Designing a minibinder against a DUF86 domain-containing protein

The target, a DUF86 domain-containing protein from Methanomicrobiales: MDTRDTRIRERILQKAEELIDRIEFIERHFSDAMLDDRILRKALYKEFQEAVEVITDICALSRRMLRSSAEDDYTNIDYLVDAKVLKPETGRDMKSANGLQNRLVHEYDGINDHTAYAAMQRLMPSMQKFIGEVLAWVGADRIIS

The starting design, a 63-residue minibinder: MRRRSSPERMARFLYYFRRGVESRSEEYGLDYLSRRLTAEGFLKLLSPFFPAQERRRRRRRRR

Here is the predicted structure of the unmutated complex.
């Protein structure tokens, strides 16, 4: 009820802060230097993977707050788009980020680094939009009640 | 990478919150929900999340 929703909301806020920290770390260090710097590249790939994991956690928690059982990552994202928590473009981009994460985990040594660089560059602004859309949604429910 | 103070953490949340309000206002217009979101209301929502100021909770957290 209020106590349950309060606990889930606090978890979402904690995850959102972690996500902000990871996104800002990536943005601070993101440059084409990573194409020639294996240490920098591996650090940025790891932070991106962790950021996506936090995003999918937030999606599952947000779905639970809507009184719906969490499912797989793609289905949770689509649910939040349908519930107007996320804009459709944001939902599509979060699925793309999840796909890139899977490639980074399973094909780490085989991924094309230029392709990953371009994808991360395109997806980072959308991850910022995700944070804002979730926070606006969480804040709207509380302020109105 | 360095630890942020409670005011800096609140400012970061507020920054993203405001951007999210702007984005939803574009999608849904200036509807009832979007027009009623305020910084003051959001900061009140955050206050339980920041009960101790100037503390290094993330470094000292024990459960």
């Amino acid at each position: 009820m209020d106590t349950r929703d309060t606990r889930i909301r606090e978890r979402i806020l904690q995850k959102a802060e972690e996500l902000i920290d990871r996104i800002e770390f990536i943005e601070r260090h993101f440059s084409d230097a990573m194409l020639d710097d294996r240490i920098l590249r591996k650090a940025l790939y790891k932070e991106f993977q962790e950021a996506v994991e936090v995003i999918t956690d937030i999606c599952a928690l947000s779905r639970r707050m809507l009184r719906s059982s969490a499912e797989d990552d793609y289905t949770n994202i689509d649910y939040l788009v349908d519930a107007k928590v996320l804009k459709p473009e944001t939902g599509r981009d979060m699925k793309s980020a999840n796909g890139l994460q899977n490639r980074l985990v399973h094909e780490y040594d085989g991924i094309n680094d230029h392709t990953a660089y371009a994808a991360m560059q395109r997806l980072m602004p959308s991850m910022q939009k995700f944070i804002g859309e979730v926070l606006a949604w969480v804040g709207a429910d509380r302020i109105i009640s | 990478m360095r630890r942020r103070s409670s005011p800096e953490r609140m400012a970061r949340f507020l920054y993203y919150f405001r951007r999210g309000v702007e984005s939803r206002s574009e999608e849904y217009g200036l509807d009832y929900l979007s027009r009623r979101l305020t910084a003051e209301g959001f900061l009140k929502l955050l206050s339980p999340f920041f009960p101790a100021q100037e503390r290094r909770r993330r470094r000292r957290r024990r459960r």

The site was mostly helical, with a hydrophobic patch formed by target Leu13, Ile20, Ile131, Leu135 and Ala136. Beside it ran an acidic strip of target Glu17, Asp21 and Glu24. The binder's first helix offered aromatic rings to the patch and arginines to the strip, and also reached a target loop carrying Lys84 and Lys87. Its second helix met the patch and the target's C-terminal region.

All structures and outcomes here were computed, and none was checked in the lab. Each variant added one or two swaps to the working design, meaning the best binder so far.

1. Lys44Glu left the ranking about where it was. In the binder's second helix, the lysine had made no steady contact, and the glutamate only grazed target Arg142. The charges were complementary, but no salt bridge formed, and the starting sequence remained the working design.

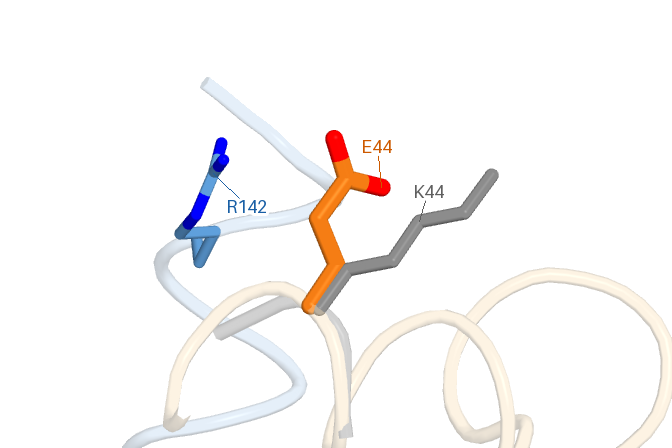
Lys44Glu beside target Arg142, with the old side chain in gray, the new one in orange and the target residue in blue. Dashes in these pictures mark polar contacts in a single prediction; some don't hold up in repeat predictions, and the text doesn't count them.

2. Phe13Leu with Leu33Glu also ranked about level. The binder's Phe13 ring had rested against target Leu13, Glu17 and Leu135, which the smaller leucine only brushed. Binder position 33 lost its contact with target Ala140. Other contacts came and went, including a new one between binder Thr38 and target Ile143 that may have offset the losses. Neither swap was kept.

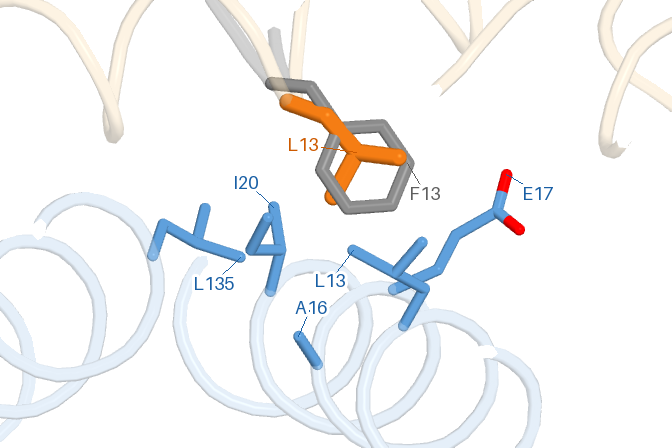
Phe13Leu among target Leu13, Ala16, Glu17, Ile20 and Leu135.

3. Arg9Tyr and Glu27Ala, both in the first helix, made a poorer predicted binder and were dropped. The tyrosine lay against target Glu17 but could not reproduce the arginine's salt bridge, while the alanine still touched target Lys87. Binder Arg4 also lost its bridge to target Glu24. Reduced charge pairing along the acidic strip was a plausible cause, though the swaps were not separated.

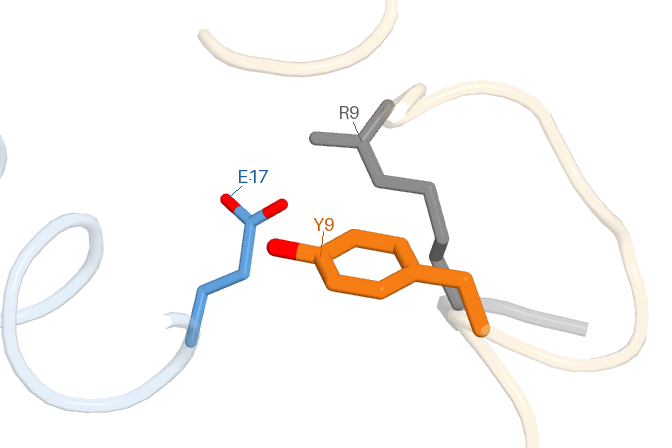
Arg9Tyr next to target Glu17.

4. The variant combining Arg12Tyr and Arg24Gly ranked far lower. Binder Arg12 had bridged target Asp21 and Glu24 while leaning on target Ile20, and binder Arg24 had hydrogen-bonded to the backbone of target Lys84 and Val85. The variant could not be placed reliably, so its contacts were unknown. Losing either set of interactions could have mattered, as could putting a flexible glycine in a helix.

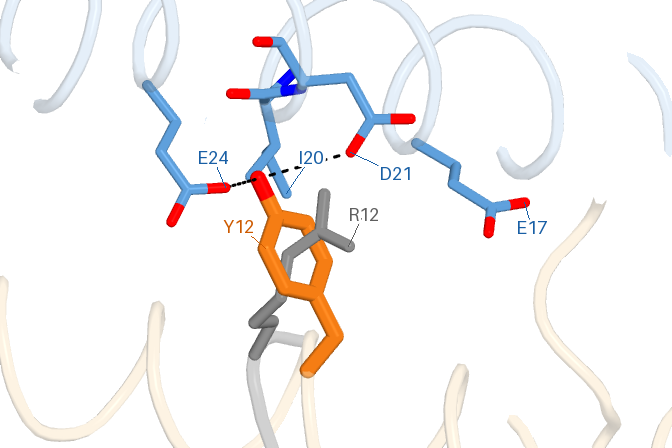
Arg12Tyr with target Glu17, Ile20, Asp21 and Glu24.

5. With Arg24Ser and Leu45His, predicted affinity decreased, and the pair was discarded. Again no trustworthy binding geometry emerged. Serine was probably too short to reach the target loop as arginine had, and histidine put a polar ring where leucine had nestled against target Arg9, Val138 and Arg142. Either swap might have been responsible.

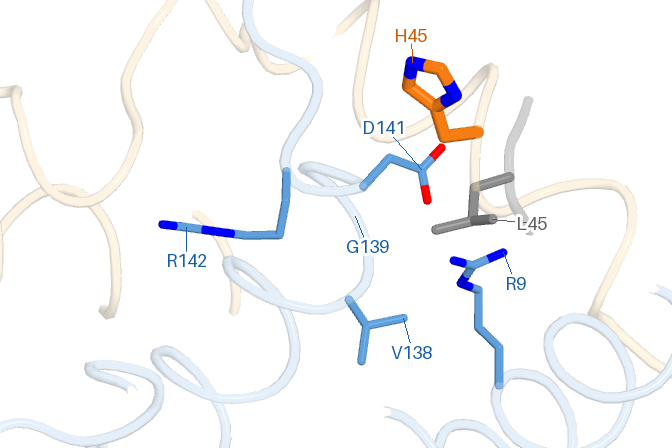
Leu45His near target Arg9, Val138 and Arg142.

6. Arg9His plus Tyr16Glu was predicted to weaken binding greatly. The variant's position on the target was uncertain, leaving only the old contacts as clues. Histidine, usually neutral, was an unlikely substitute in the salt bridge to target Glu17. Glutamate replaced a ring that had covered target Ile20, Gln128 and Ile131, bringing negative charge to a largely hydrophobic spot near the acidic strip.

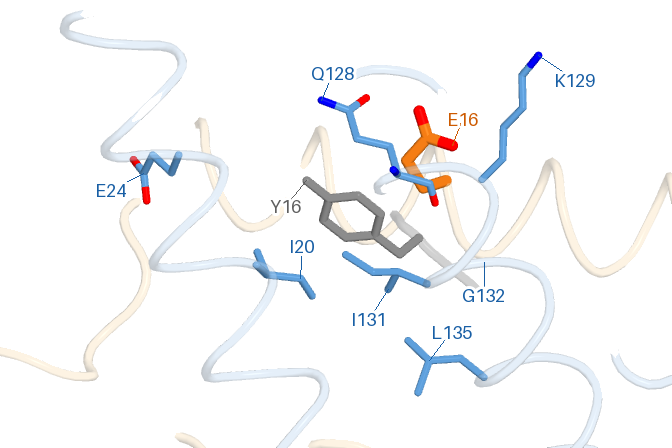
Tyr16Glu with target residues including Ile20, Glu24, Gln128 and Ile131.

7. Leu45Val and Phe49Tyr together ranked higher and entered the working design. In the second helix, the tyrosine preserved the ring's packing against target Leu13 and Gln14 and added a hydrogen bond to target Glu17. The valine still met target Arg9 but no longer packed against target Val138 or Arg142. A hydroxyl seemed well suited to this border between hydrophobic and acidic surface, although neither swap was tried alone.

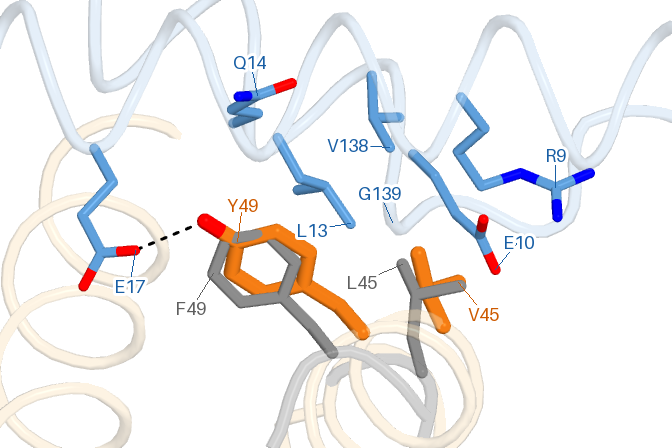
Phe49Tyr and Leu45Val with target residues including Arg9, Leu13, Gln14, Glu17 and Val138.

8. Lys44Glu, tried on the updated working design, made no appreciable difference and was left out. As before, a lysine with no lasting partner became a glutamate that just skimmed target Arg142, suggesting that this position was too peripheral for its charge to matter.

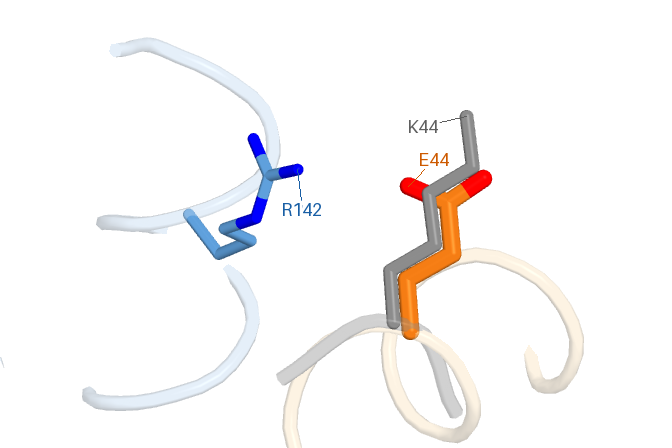
Lys44Glu and the nearby target Arg142.

9. Gly20Glu with Tyr28Asn left predicted affinity essentially unchanged. The glutamate, in the first helix, formed a salt bridge with target Lys129 and pressed against target Gly132 and Glu133, the last a like charge. The asparagine lost the tyrosine's faint touch on target Lys84. The binder also shifted, trading hydrogen bonds to the target loop for other contacts. Gains and losses may have cancelled, and the pair was not adopted.

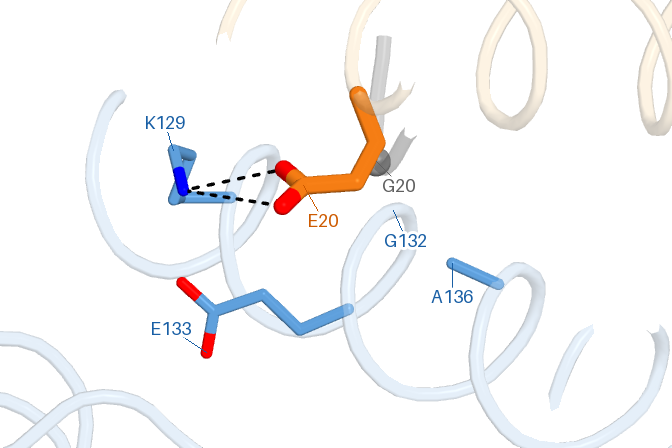
Gly20Glu facing target Lys129, Gly132, Glu133 and Ala136.

10. Asp31Ser ranked alongside the working design and did not replace it. Neither side chain made a lasting contact from this binder loop, so removing the charge apparently meant little to the interface.

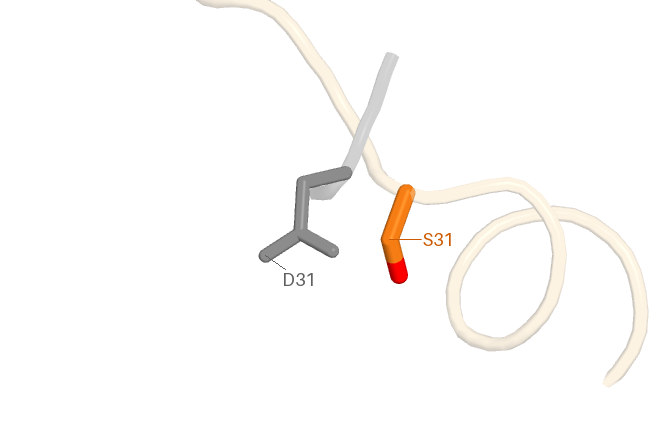
Asp31Ser, with no target residue close enough to be drawn.

11. Met1Pro and Tyr16Pro produced a far poorer predicted binder. No dependable model of the complex resulted. Binder Met1 had not engaged the target, whereas binder Tyr16 had sat against target Ile20, Gln128 and Ile131. Proline there removed the ring and a backbone hydrogen-bond donor within a helix, making it the likelier cause, though this pair could not prove it.

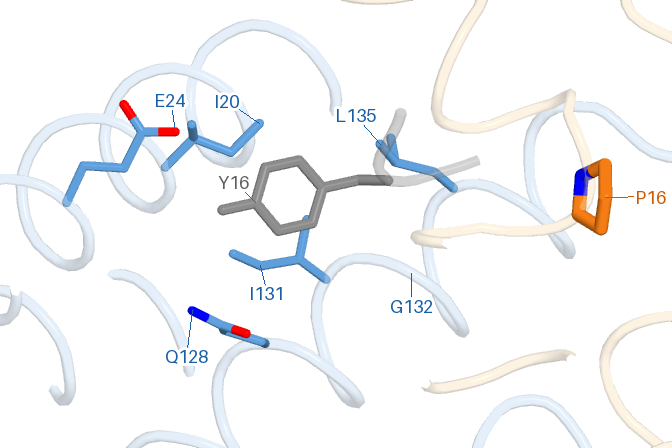
Tyr16Pro laid onto the earlier design's pose, near target Ile20, Glu24, Gln128 and Ile131.

12. After Arg4Lys and Glu26Ala, the ranking hardly moved. Binder position 4, in the N-terminal loop, gave up salt bridges to target Asp21 and Glu24, and position 26 lost one to target Lys87. Binder Arg12 gained a bridge to target Glu17, which may have compensated, or the lost pairs may simply have been worth little. The working design stayed as it was.

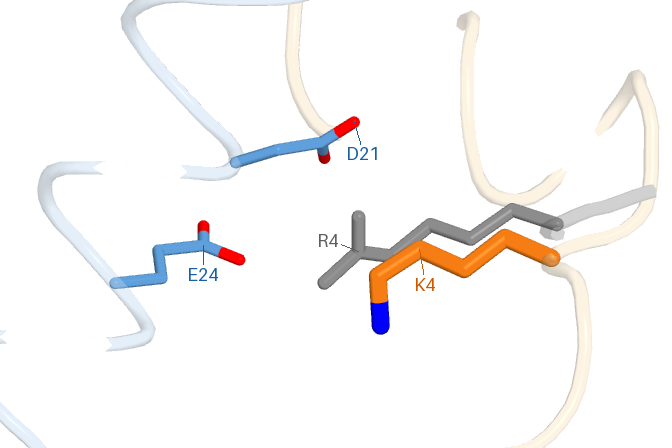
Arg4Lys beside target Asp21 and Glu24.

13. Gly41Asn increased predicted affinity and was carried forward. The glycine, in the second helix, had offered no steady contact. Asparagine reached target Gly139, settling against it and hydrogen-bonding to its backbone. A glycine leaves its backbone accessible, which probably made this target residue a good partner for a short amide. Binder Val21 and Thr38 also gained packing, while binder Leu37 lost its contact with target Ala140.

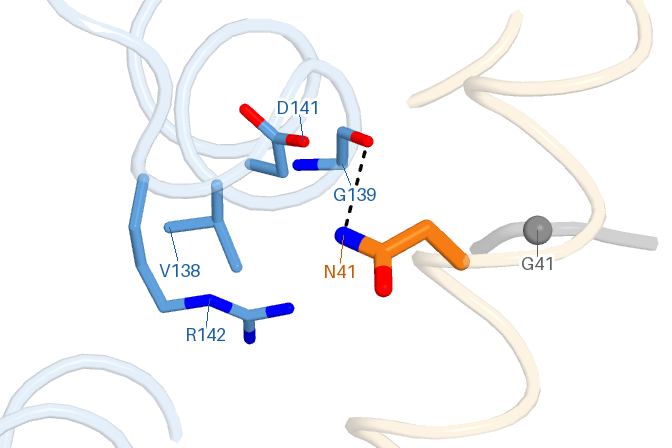
Gly41Asn with target Val138, Gly139, Asp141 and Arg142.

14. Thr38Ile gave a better predicted binder, which became the working design. From the second helix, both side chains lay against target Gly139 and Ala140, so the contacts alone did not explain the gain. Isoleucine, larger and lacking a hydroxyl, may have covered these small residues more snugly.

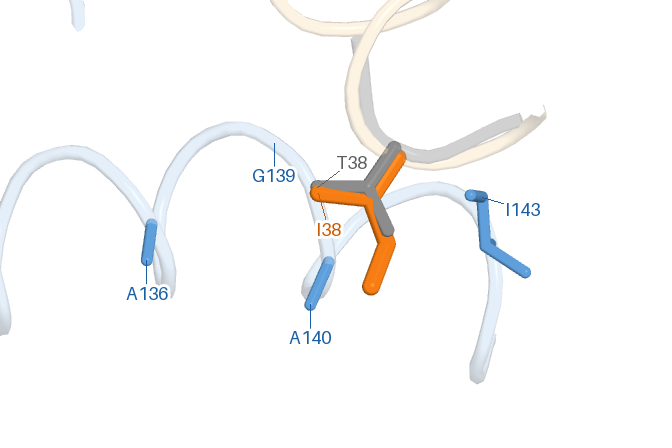
Thr38Ile near target Ala136, Gly139, Ala140 and Ile143.

15. Ser23Asp together with Leu37Val ranked far lower. The serine had hydrogen-bonded to target Lys87, yet the aspartate scarcely reached that lysine despite its opposite charge. The valine lost the leucine's light contact with target Ile143. Binder Ile38 also came away from target Gly139 and Ala140, and binder Asn41 lost its hydrogen bond. These indirect losses might explain the size of the drop, but could not be assigned to either swap.

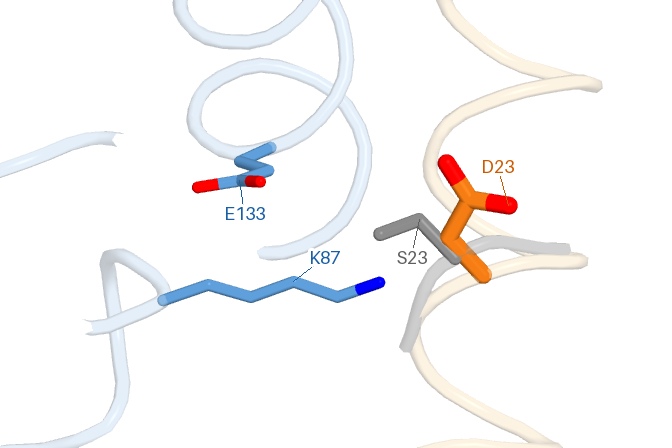
Ser23Asp with target Lys87 and Glu133.

16. Arg9Asn was predicted to weaken binding sharply and was rejected. The asparagine still touched target Glu17 and even hydrogen-bonded to it, but the salt bridge was gone, and contacts gained elsewhere did not make up for it. This single swap suggested that binder position 9 needed arginine's charge or reach, consistent with the earlier tyrosine and histidine variants.

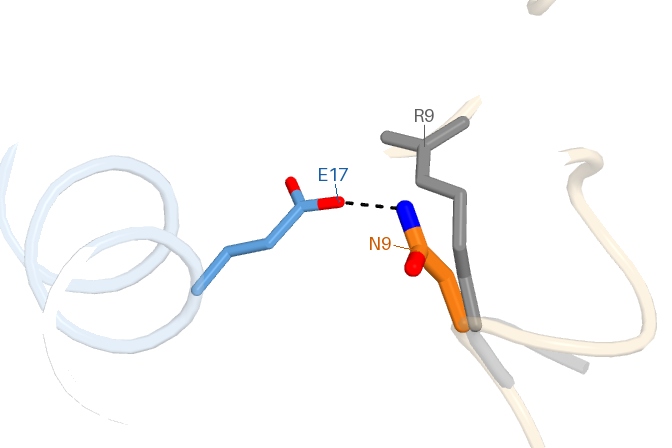
Arg9Asn beside target Glu17.

17. Val21Leu and Pro48Arg were predicted to strengthen binding, and both were kept. Their own contacts explained little: the leucine touched target Ala136 more lightly than valine had, and the arginine only brushed target Met1 and Glu10. Elsewhere, binder Arg24 gained packing against target Ala136 and Ala140, and binder Arg56 formed a salt bridge with target Glu10. Removing proline may have regularized the second helix and repositioned its far end, but the credit belonged to the pair.

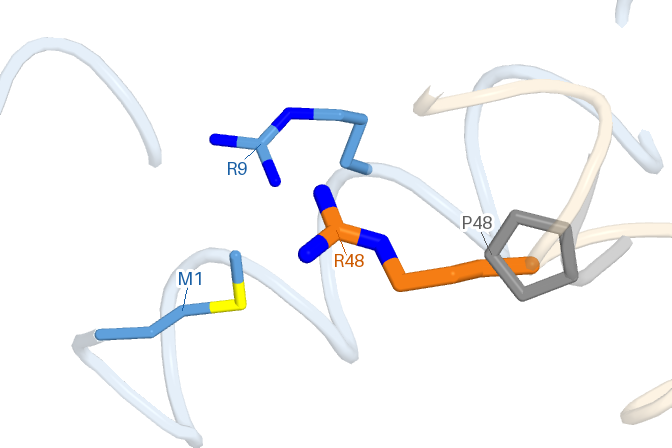
Pro48Arg with target Met1 and Arg9.

That last variant was the best overall and ranked far higher than the start, with a confidently predicted interface. It carried Val21Leu, Thr38Ile, Gly41Asn, Leu45Val, Pro48Arg and Phe49Tyr.

The final sequence: MRRRSSPERMARFLYYFRRGLESRSEEYGLDYLSRRLIAENFLKVLSRYFPAQERRRRRRRRR

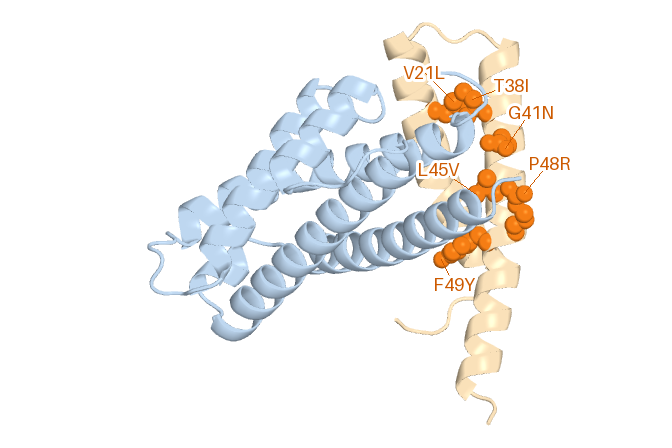
The whole final complex, with the target in pale blue, the binder in pale orange and the side chains that differ from the start as orange spheres.

The predictions favored a binder that covered the target's hydrophobic patch and met its acidic strip with positive charge. On the binder's first helix, that meant arginines at 9 and 12 flanking aromatic residues at 13, 16 and 17. The evidence was clearest for binder Arg9, while support for binder Arg12 and Tyr16 came from paired swaps. Position 13 tolerated leucine in one pair, and position 17 was never varied. Binder Ser23 and Arg24 supplied hydrogen bonds to the target loop, and every pair that replaced either ranked lower.

On the binder's second helix, the predictions favored a hydrophobic isoleucine at 38 over target Gly139 and Ala140, and an amide at 41 able to bond to the target backbone. Paired swaps also supported a tyrosine at binder position 49 reaching target Glu17, and arginine in place of proline at 48. Binder positions 4, 26, 31 and 44 tolerated the swaps tried. The changes to avoid were neutral residues at binder position 9 and, less certainly, removing binder Arg12, putting an acid or proline at 16, or loosening the contacts made by 38 and 41.